The target is a DUF5397 family protein from Acidithiobacillus.

Target sequence: MPPLLENVLYNHEIRRVPMQPHIAGFPHPELIGTFRQFGPFGIPYQILKEGHDTVKGWTVEIEVPQTGERLEYPLKDALDDPEAR

Starting binder sequence: MSEEEKEKAYKQLLFFEKRILKAYSELQDDDDDDDDDEDDLEMLESYMRIYRIILKIMLELYENS

Predicted complex (target, then binder):
Amino acid sequence: MPPLLENVLYNHEIRRVPMQPHIAGFPHPELIGTFRQFGPFGIPYQILKEGHDTVKGWTVEIEVPQTGERLEYPLKDALDDPEAR
Amino acid sequence: MSEEEKEKAYKQLLFFEKRILKAYSELQDDDDDDDDDEDDLEMLESYMRIYRIILKIMLELYENS
């Protein structure tokens, strides 16, 4: 197959097209619905669903039950965080 | 959990302060304003929101103690 996509990226690599890494789907769907805590010190949050794929990696949407606040949170940090449940 | 909650909350604040400073410095390290500024800002915003959530919980614990 010809590398047409590579040719487009080479010609416009910085200006118009943002970097588009391969997206195979959310790599850790098993985390959805689980509870973890922010670092080793223990305010719990729940992972509600996958967020989106970024240049820095995936995010997840989390909710802090104590406040009801929802935010996006880097998946890498969620993987480092210990389980709360 | 309650006995150590203030100390744990303080350590969480320090932990996220380091993450915030690191994320902010990464925005400044590349002196170009290009392709992943939106993702960098989003990550910084996420850490700052978590920091405020932790502060909010600490203030509620102080108010109730």

Every structure and outcome here is a computational prediction, and none has been tested by experiment.

## Candidate 1

The binder mutations are p.Gln12Leu, p.Phe16Ile, p.Glu26Gly and p.Tyr47Leu. In the starting design, the initial baseline, Gln12 rests against target Ile43, Phe16 against target Phe38 and Tyr73, and Glu26 grazes target Lys56. Binder Tyr47 lies on target Pro74 and Asp77, hydrogen bonding to the latter.

The set is predicted to impair binding and is dropped. No reliable complex emerges, so blame cannot be assigned, although removing aromatic rings from the interface is a plausible cause.

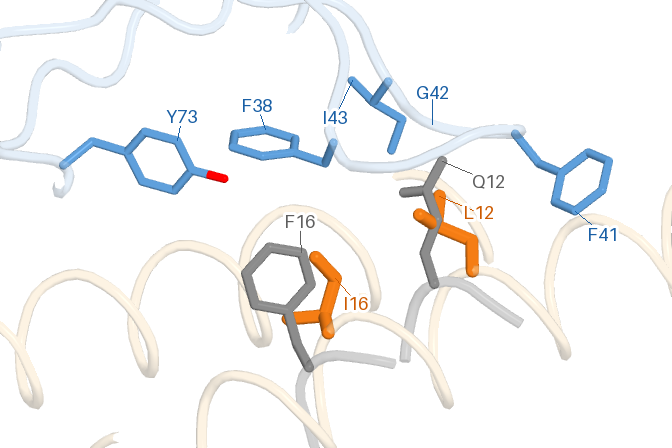
Mutations p.Gln12Leu and p.Phe16Ile, with old side chains gray, new ones orange, and target Phe38, Phe41, Gly42, Ile43 and Tyr73 blue. Here and below, any dashes link polar atoms that lie close in one sampled model; some don't hold up in repeat predictions, and the text doesn't count them.

## Candidate 2

Here p.Lys8Arg changes a lysine that brushes target Phe41, and p.Asp40Asn neutralizes an aspartate salt-bridged to target Lys56.

Expected affinity is about the same, and the baseline stays. Binder Arg8 remains peripheral, while Asn40 only just reaches target Lys56, suggesting that this salt bridge contributes little.

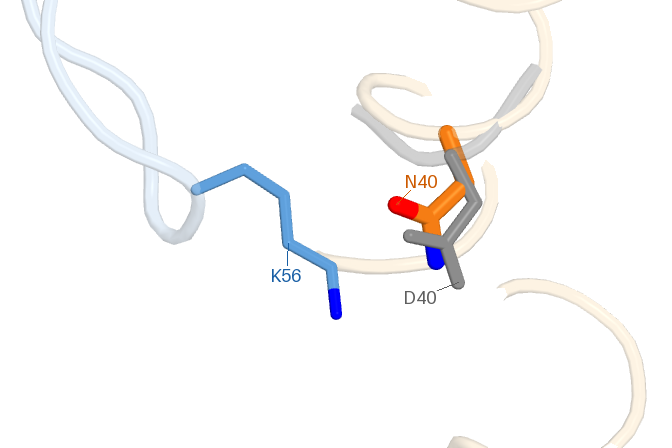
Binder mutation p.Asp40Asn beside target Lys56.

## Candidate 3

Phenylalanines enter through p.Lys8Phe and p.Ile50Phe. Binder Lys8 skims target Phe41, whereas Ile50 nestles among target Phe38, Leu71 and Tyr73.

Together they are expected to reduce affinity, and neither is kept. The binder cannot be placed with confidence. The hydrophobic patch around its position 50 may not accommodate a ring, but the mutations are not tested separately.

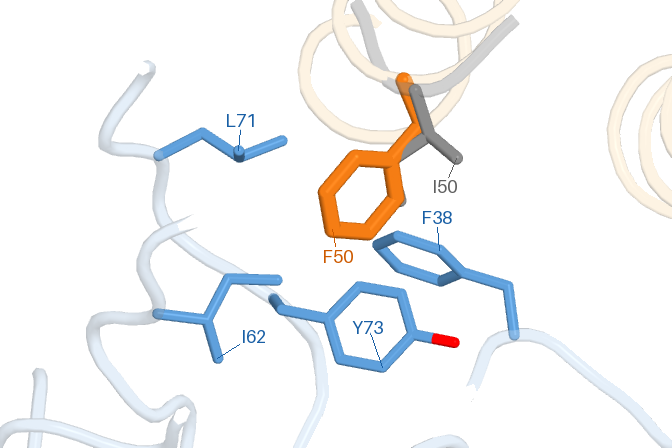
Mutation p.Ile50Phe among target Phe38, Ile62, Leu71 and Tyr73.

## Candidate 4

The binder's second helix receives p.Glu42Arg and p.Ile53Met. Its Glu42 hydrogen bonds to target His52 but sits near the similarly charged target Glu72; its Ile53 contacts target Val64 and Glu69.

Predicted binding hardly moves, leaving the baseline in place. Binder Arg42 only grazes target Thr54 and Glu72, Met53 extends its contacts to target Thr67 and Leu71, and binder Arg49 gains a salt bridge to target Glu69. These gains may simply offset the lost hydrogen bond.

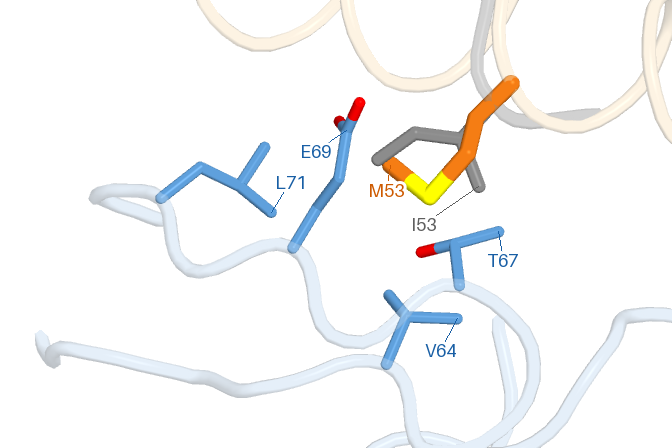
Mutation p.Ile53Met with target Val64, Thr67, Glu69 and Leu71.

## Candidate 5

This candidate pairs p.Arg19Lys with p.Ile57Leu. Binder Arg19 hydrogen bonds to target Tyr73 and lies against target Asp77 in a salt bridge, while Ile57 touches target Ile43, Gln66 and Thr67.

The pair is predicted to leave binding essentially unchanged and is not retained. Binder Lys19 keeps only the salt bridge, and Leu57 loses target Thr67. A new salt bridge from binder Glu26 to target Lys56 perhaps compensates.

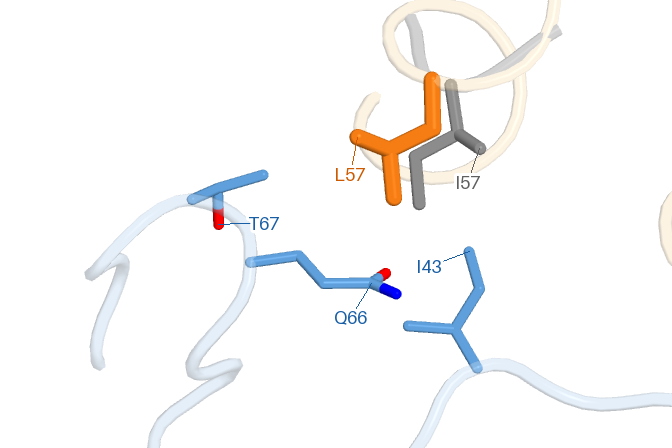
Mutation p.Ile57Leu near target Ile43, Gln66 and Thr67, with the old binder superposed on the new pose.

## Candidate 6

Mutations p.Ser46Thr and p.Arg49His alter residues facing a target strand. Binder Ser46 and Arg49 hydrogen bond to the target backbone at Glu72 and Arg70, respectively, and the arginine also leans on target Leu71.

No real change in affinity is expected, so the baseline stands. Those hydrogen bonds disappear, as do the contacts of binder Asp39 with target Thr54 and binder Glu42 with target His52. Packing may substitute, since Thr46 meets target Tyr73 and His49 stays on target Leu71.

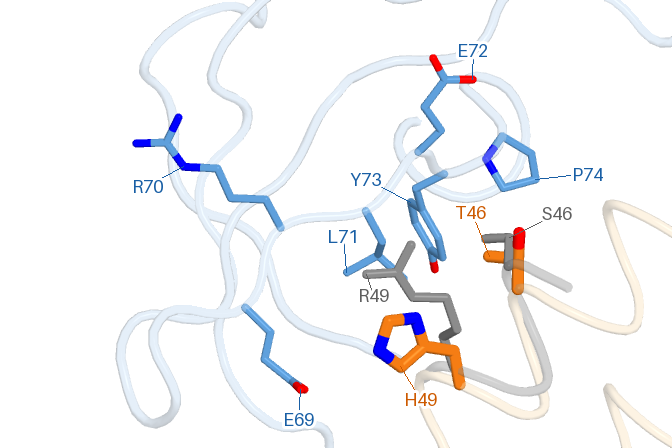
Mutations p.Ser46Thr and p.Arg49His along target Glu69 through Pro74.

## Candidate 7

A single mutation, p.Gln12Thr, shortens the first-helix side chain that rests against target Ile43.

It is predicted to improve binding and becomes the baseline. Binder Thr12 contacts target Phe38 and hydrogen bonds to the backbone of target Ile43, and binder Phe15 and Ile54 now reach target Phe38 too. Threonine probably suits this spot by offering both a hydroxyl for the backbone and a methyl for the ring in a compact side chain.

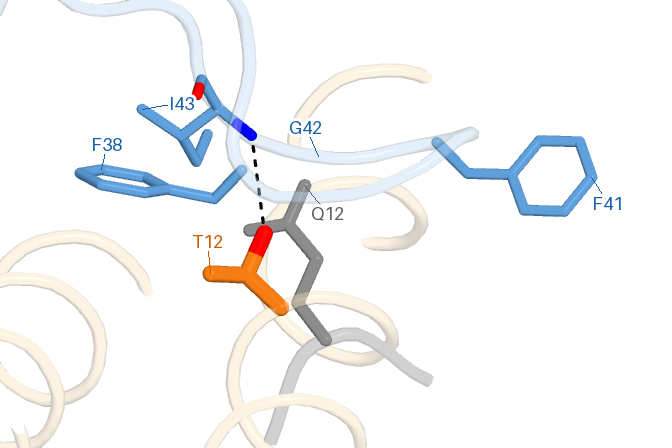
Mutation p.Gln12Thr with target Phe38, Phe41, Gly42 and Ile43.

## Candidate 8

In the binder's acidic loop, p.Asp34Ser replaces a residue with no persistent target contact.

Predicted affinity stays level, and the mutation is set aside. Serine makes no lasting contact either, which likely explains the indifference, although binder Ile54 slips off target Phe38.

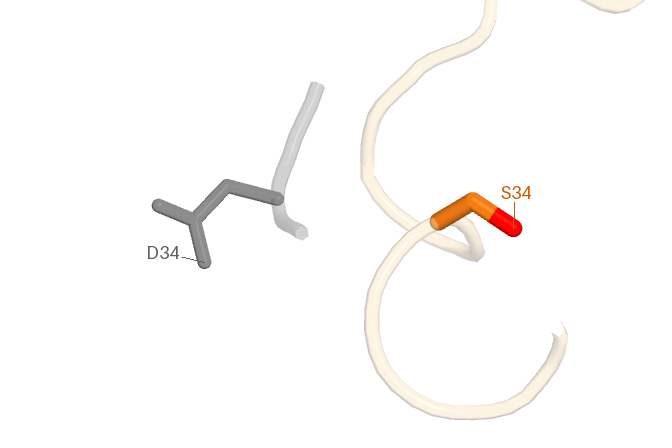
Mutation p.Asp34Ser, with the old binder superposed on the new pose and no target residue close enough to draw.

## Candidate 9

With p.Tyr47Trp, a larger ring replaces the tyrosine that covers target Pro74 and Asp77 and hydrogen bonds to that aspartate.

This is expected to reduce affinity, so tyrosine stays. Binder Trp47 keeps the hydrogen bond but loses the packing, and binder Asp39 trades its backbone hydrogen bond to target Val55 for simple contact. The site seems to need tyrosine's shape as well as a donor.

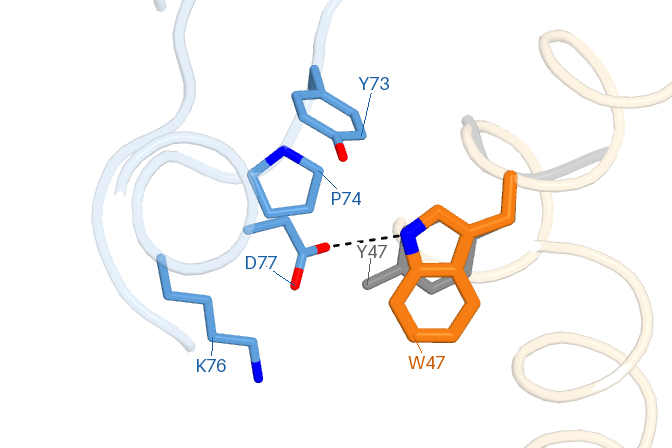
Mutation p.Tyr47Trp against target Tyr73, Pro74, Lys76 and Asp77.

## Candidate 10

The mutations are p.Met43Glu and p.Met58Leu. Binder Met43 lightly brushes target Pro74 and Lys76, and Met58 has no consistent partner on the target.

The combination is expected to enhance affinity, and both join the baseline. Binder Glu43 forms salt bridges with target Lys56 and Lys76, despite the nearby negative charge of target Asp77, while Leu58 stays out of the interface. Charge pairing is the visible change, but it may not be the cause: the leucine could act through the binder's own fold.

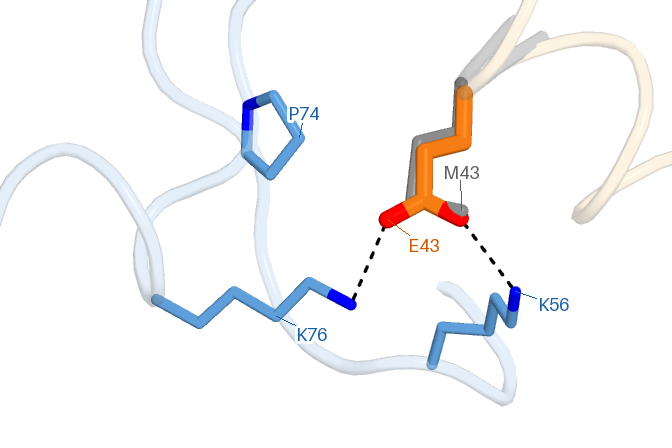
Mutation p.Met43Glu with target Lys56, Pro74 and Lys76.

## Candidate 11

Now p.Lys8Arg accompanies p.Ile53Phe. Binder Lys8 skirts target Phe41, Gly42 and Ile43, and Ile53 sits against target Val64 and Glu69.

The pair is predicted to impair binding severely and is discarded. Binder Arg8 hydrogen bonds to target Gln37 and the Gly42 backbone, and Phe53 adds target Thr67 and Leu71. Farther away, binder Asp39 and Glu42 lose their hydrogen bonds to target Val55 and His52. Since Arg8 and the flexible Met53 were tolerated in earlier pairs, the rigid ring is the likelier culprit, perhaps by displacing the helix.

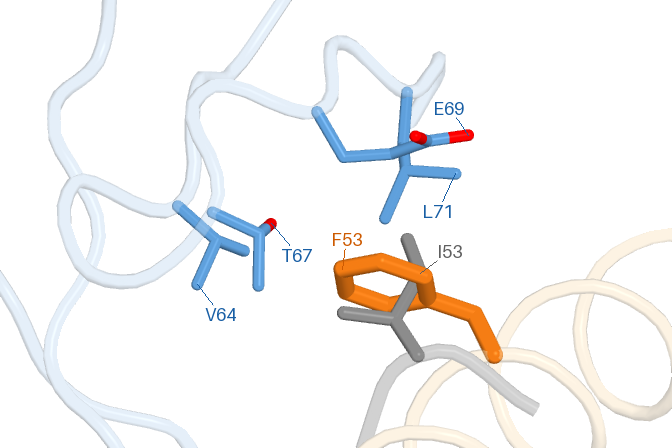
Mutation p.Ile53Phe with target Val64, Thr67, Glu69 and Leu71.

## Candidate 12

The first helix takes p.Thr12Asn and p.Phe15Met. Binder Thr12 touches target Phe38 and bonds to the target backbone at Ile43; Phe15 lies over target Phe38 and Gly39.

Binding is predicted to suffer, and the baseline holds. Binder Asn12 instead hydrogen bonds to the backbone of target Phe38 and contacts target Gly42, while Met15 keeps the same partners as the ring. Added packing elsewhere does not rescue it, and losing threonine's fit is the more plausible cause.

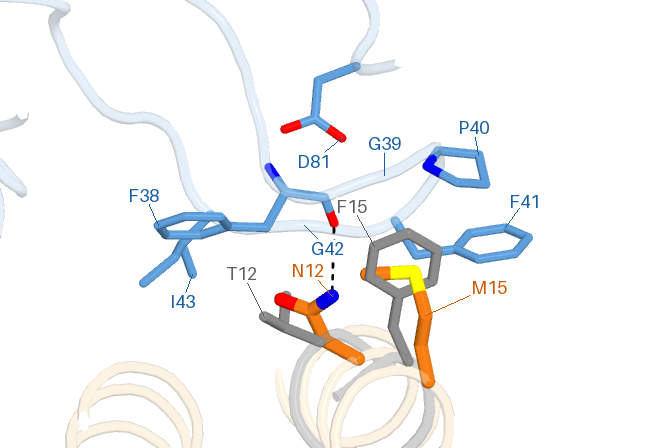
Mutations p.Thr12Asn and p.Phe15Met beside target Phe38 through Ile43 and Asp81.

## Candidate 13

This set comprises p.Phe15Ser, p.Asp36Leu, p.Glu43Lys and p.Ile50Ser. In the binder, Phe15 covers target Phe38 and Gly39, Asp36 grazes target Val55, Glu43 pairs with target Lys56 and Lys76, and Ile50 sits among target Phe38, Leu71 and Tyr73.

These mutations are expected to reduce affinity sharply, and none is kept. The modelled placement is too uncertain to read contacts from. Swapping large hydrophobic side chains for serines probably strips away the packing around target Phe38.

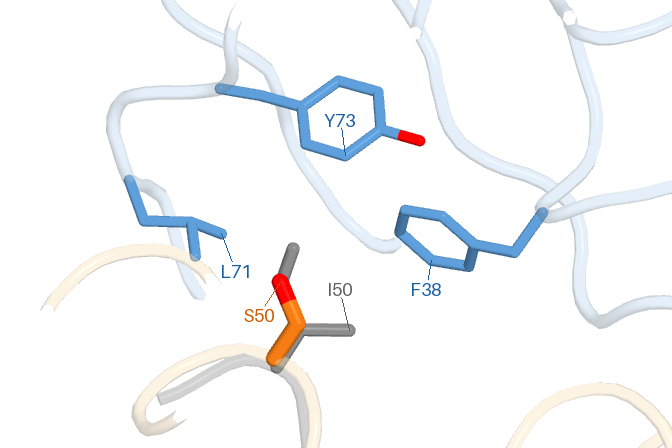
Mutation p.Ile50Ser with target Phe38, Leu71 and Tyr73, the variant superposed on the earlier design's pose.

## Candidate 14

Here p.Asp36Asn changes a residue at the fringe of target Val55, and p.Arg49Lys one that leans on target Leu71.

The predicted effect on binding is negligible, so neither carries forward. Binder Asn36 has no stable contact, and Lys49 still lies on target Leu71, presumably because its aliphatic stem serves as arginine's does.

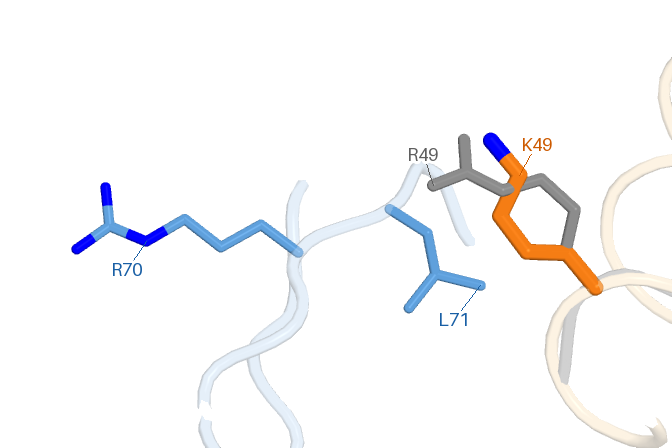
Mutation p.Arg49Lys next to target Arg70 and Leu71.

## Candidate 15

Mutation p.Glu43Lys reverses the charge that pairs with target Lys56 and Lys76, while p.Arg49Lys again changes the residue on target Leu71.

Affinity is expected to remain much the same, and the baseline is unchanged. Binder Lys43 merely brushes target Pro74, and Lys49 keeps its contact. The salt bridges thus appear dispensable, which cautions against crediting them for the gain in candidate 10.

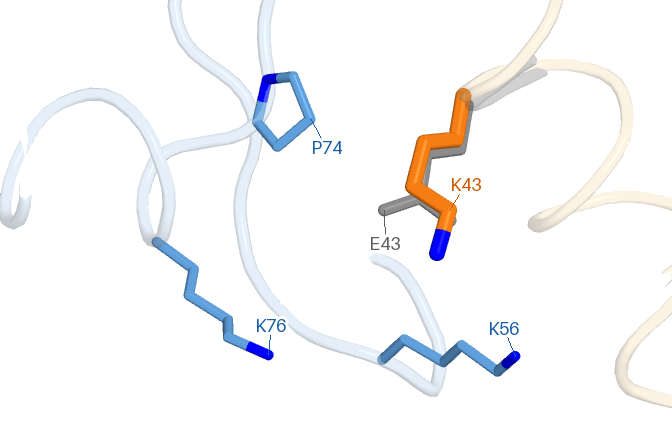
Mutation p.Glu43Lys with target Lys56, Pro74 and Lys76.

## Candidate 16

Amides arrive through p.Asp40Gln and p.Ile54Asn. Binder Asp40 forms a salt bridge with target Lys56, and Ile54 contacts target Phe38 and Ile43.

Together they are predicted to improve binding, giving a new baseline. Both new side chains only skim their former partners. Binder Lys8 settles against target Phe41, Thr12 moves from target Phe38 and Ile43 to touch and hydrogen bond with the backbone of target Gly42, and Phe15 leaves target Phe38. The local contacts do not explain the gain, though reseating of the first helix might.

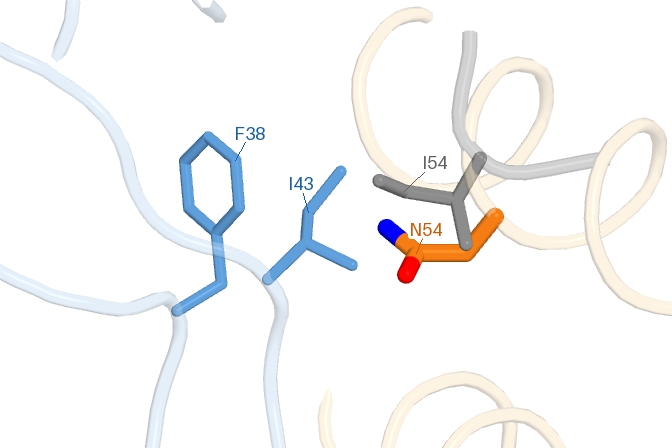
Mutation p.Ile54Asn near target Phe38 and Ile43.

## Candidate 17

The mutations are p.Lys6Ile, p.Lys8Asn, p.Asp37His and p.Gln40Leu. Binder Lys6 and Asp37 make no sustained target contact, Lys8 rests on target Phe41, and Gln40 just reaches target Lys56.

This set is expected to enhance affinity and is adopted as the baseline. Binder Ile6 and His37 remain outside the interface, Asn8 keeps target Phe41, and Leu40 lies against target Lys56, although binder Lys22 now brings a positive charge near that lysine. Leucine may suit the lysine's hydrocarbon stem, but no individual mutation can take the credit.

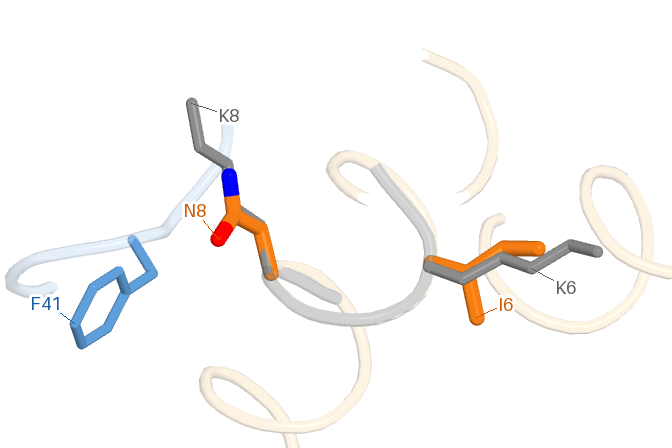
Mutations p.Lys8Asn and p.Lys6Ile with target Phe41.

## Candidate 18

On its own, p.Phe15Met replaces the ring lying across target Gly39 and Pro40.

Predicted binding is comparable, and phenylalanine stays. Binder Met15 keeps target Gly39 but not Pro40, and binder Thr12 loses its backbone hydrogen bond to target Gly42. A flexible hydrophobic side chain apparently covers this loop adequately, which also points toward Asn12 as the liability in candidate 12.

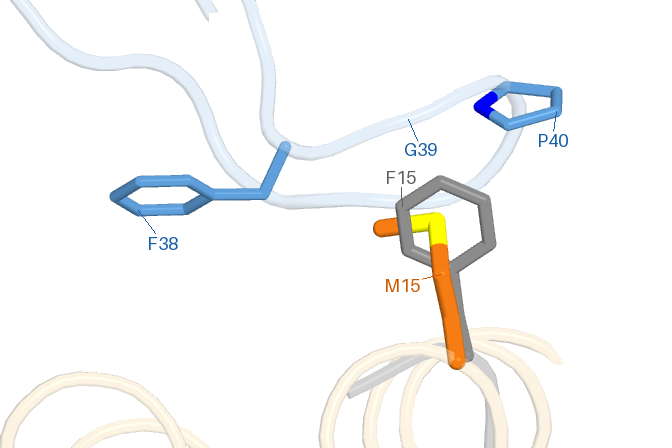
Mutation p.Phe15Met over target Phe38, Gly39 and Pro40.

## The resulting design

The best design overall is candidate 17, predicted to bind far better than the starting sequence. Relative to that start, it carries p.Lys6Ile, p.Lys8Asn, p.Gln12Thr, p.Asp37His, p.Asp40Leu, p.Met43Glu, p.Ile54Asn and p.Met58Leu.

Final binder sequence: MSEEEIENAYKTLLFFEKRILKAYSELQDDDDDDDDHEDLLEELESYMRIYRINLKILLELYENS

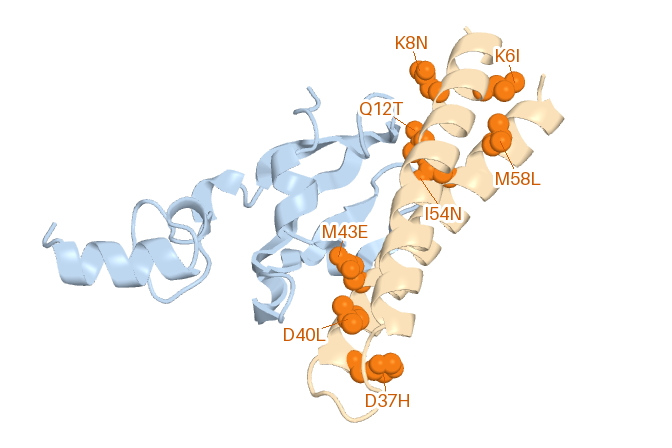
The whole final complex, with the target pale blue, the binder pale orange, and side chains that differ from the start as orange spheres.

## What the target wants

The predictions favor a hydrophobic center, with binder Phe16 and Ile50 over target Phe38 and Tyr73, and the isoleucine also on target Leu71. Every candidate altering either residue loses a reliable pose, though always with other mutations present. Beside this center, they favor tyrosine over tryptophan at binder position 47, against target Pro74 and Asp77. Binder Arg19 also pairs with that aspartate, and lysine appears acceptable there.

Along the target's Gly39 to Phe41 loop and its neighboring strands, the predictions favor a small hydrogen-bonding threonine at binder position 12, the only gain traced to a single mutation, and a sizeable hydrophobic residue, phenylalanine or methionine, at position 15. Binder Leu40, Glu43 and Asn54 belong to favorable combinations, but their separate contributions are unresolved, and the salt bridges from positions 40 and 43 seem optional.

The changes to avoid, on these predictions, are aromatic bulk at binder positions 50 and 53, tryptophan at 47, probably asparagine at 12, and shrinking the hydrophobic side chains at 15, 16 and 50. Fit around target Phe38 and Tyr73 appears to matter more than accumulating contacts or charge pairs at the rim.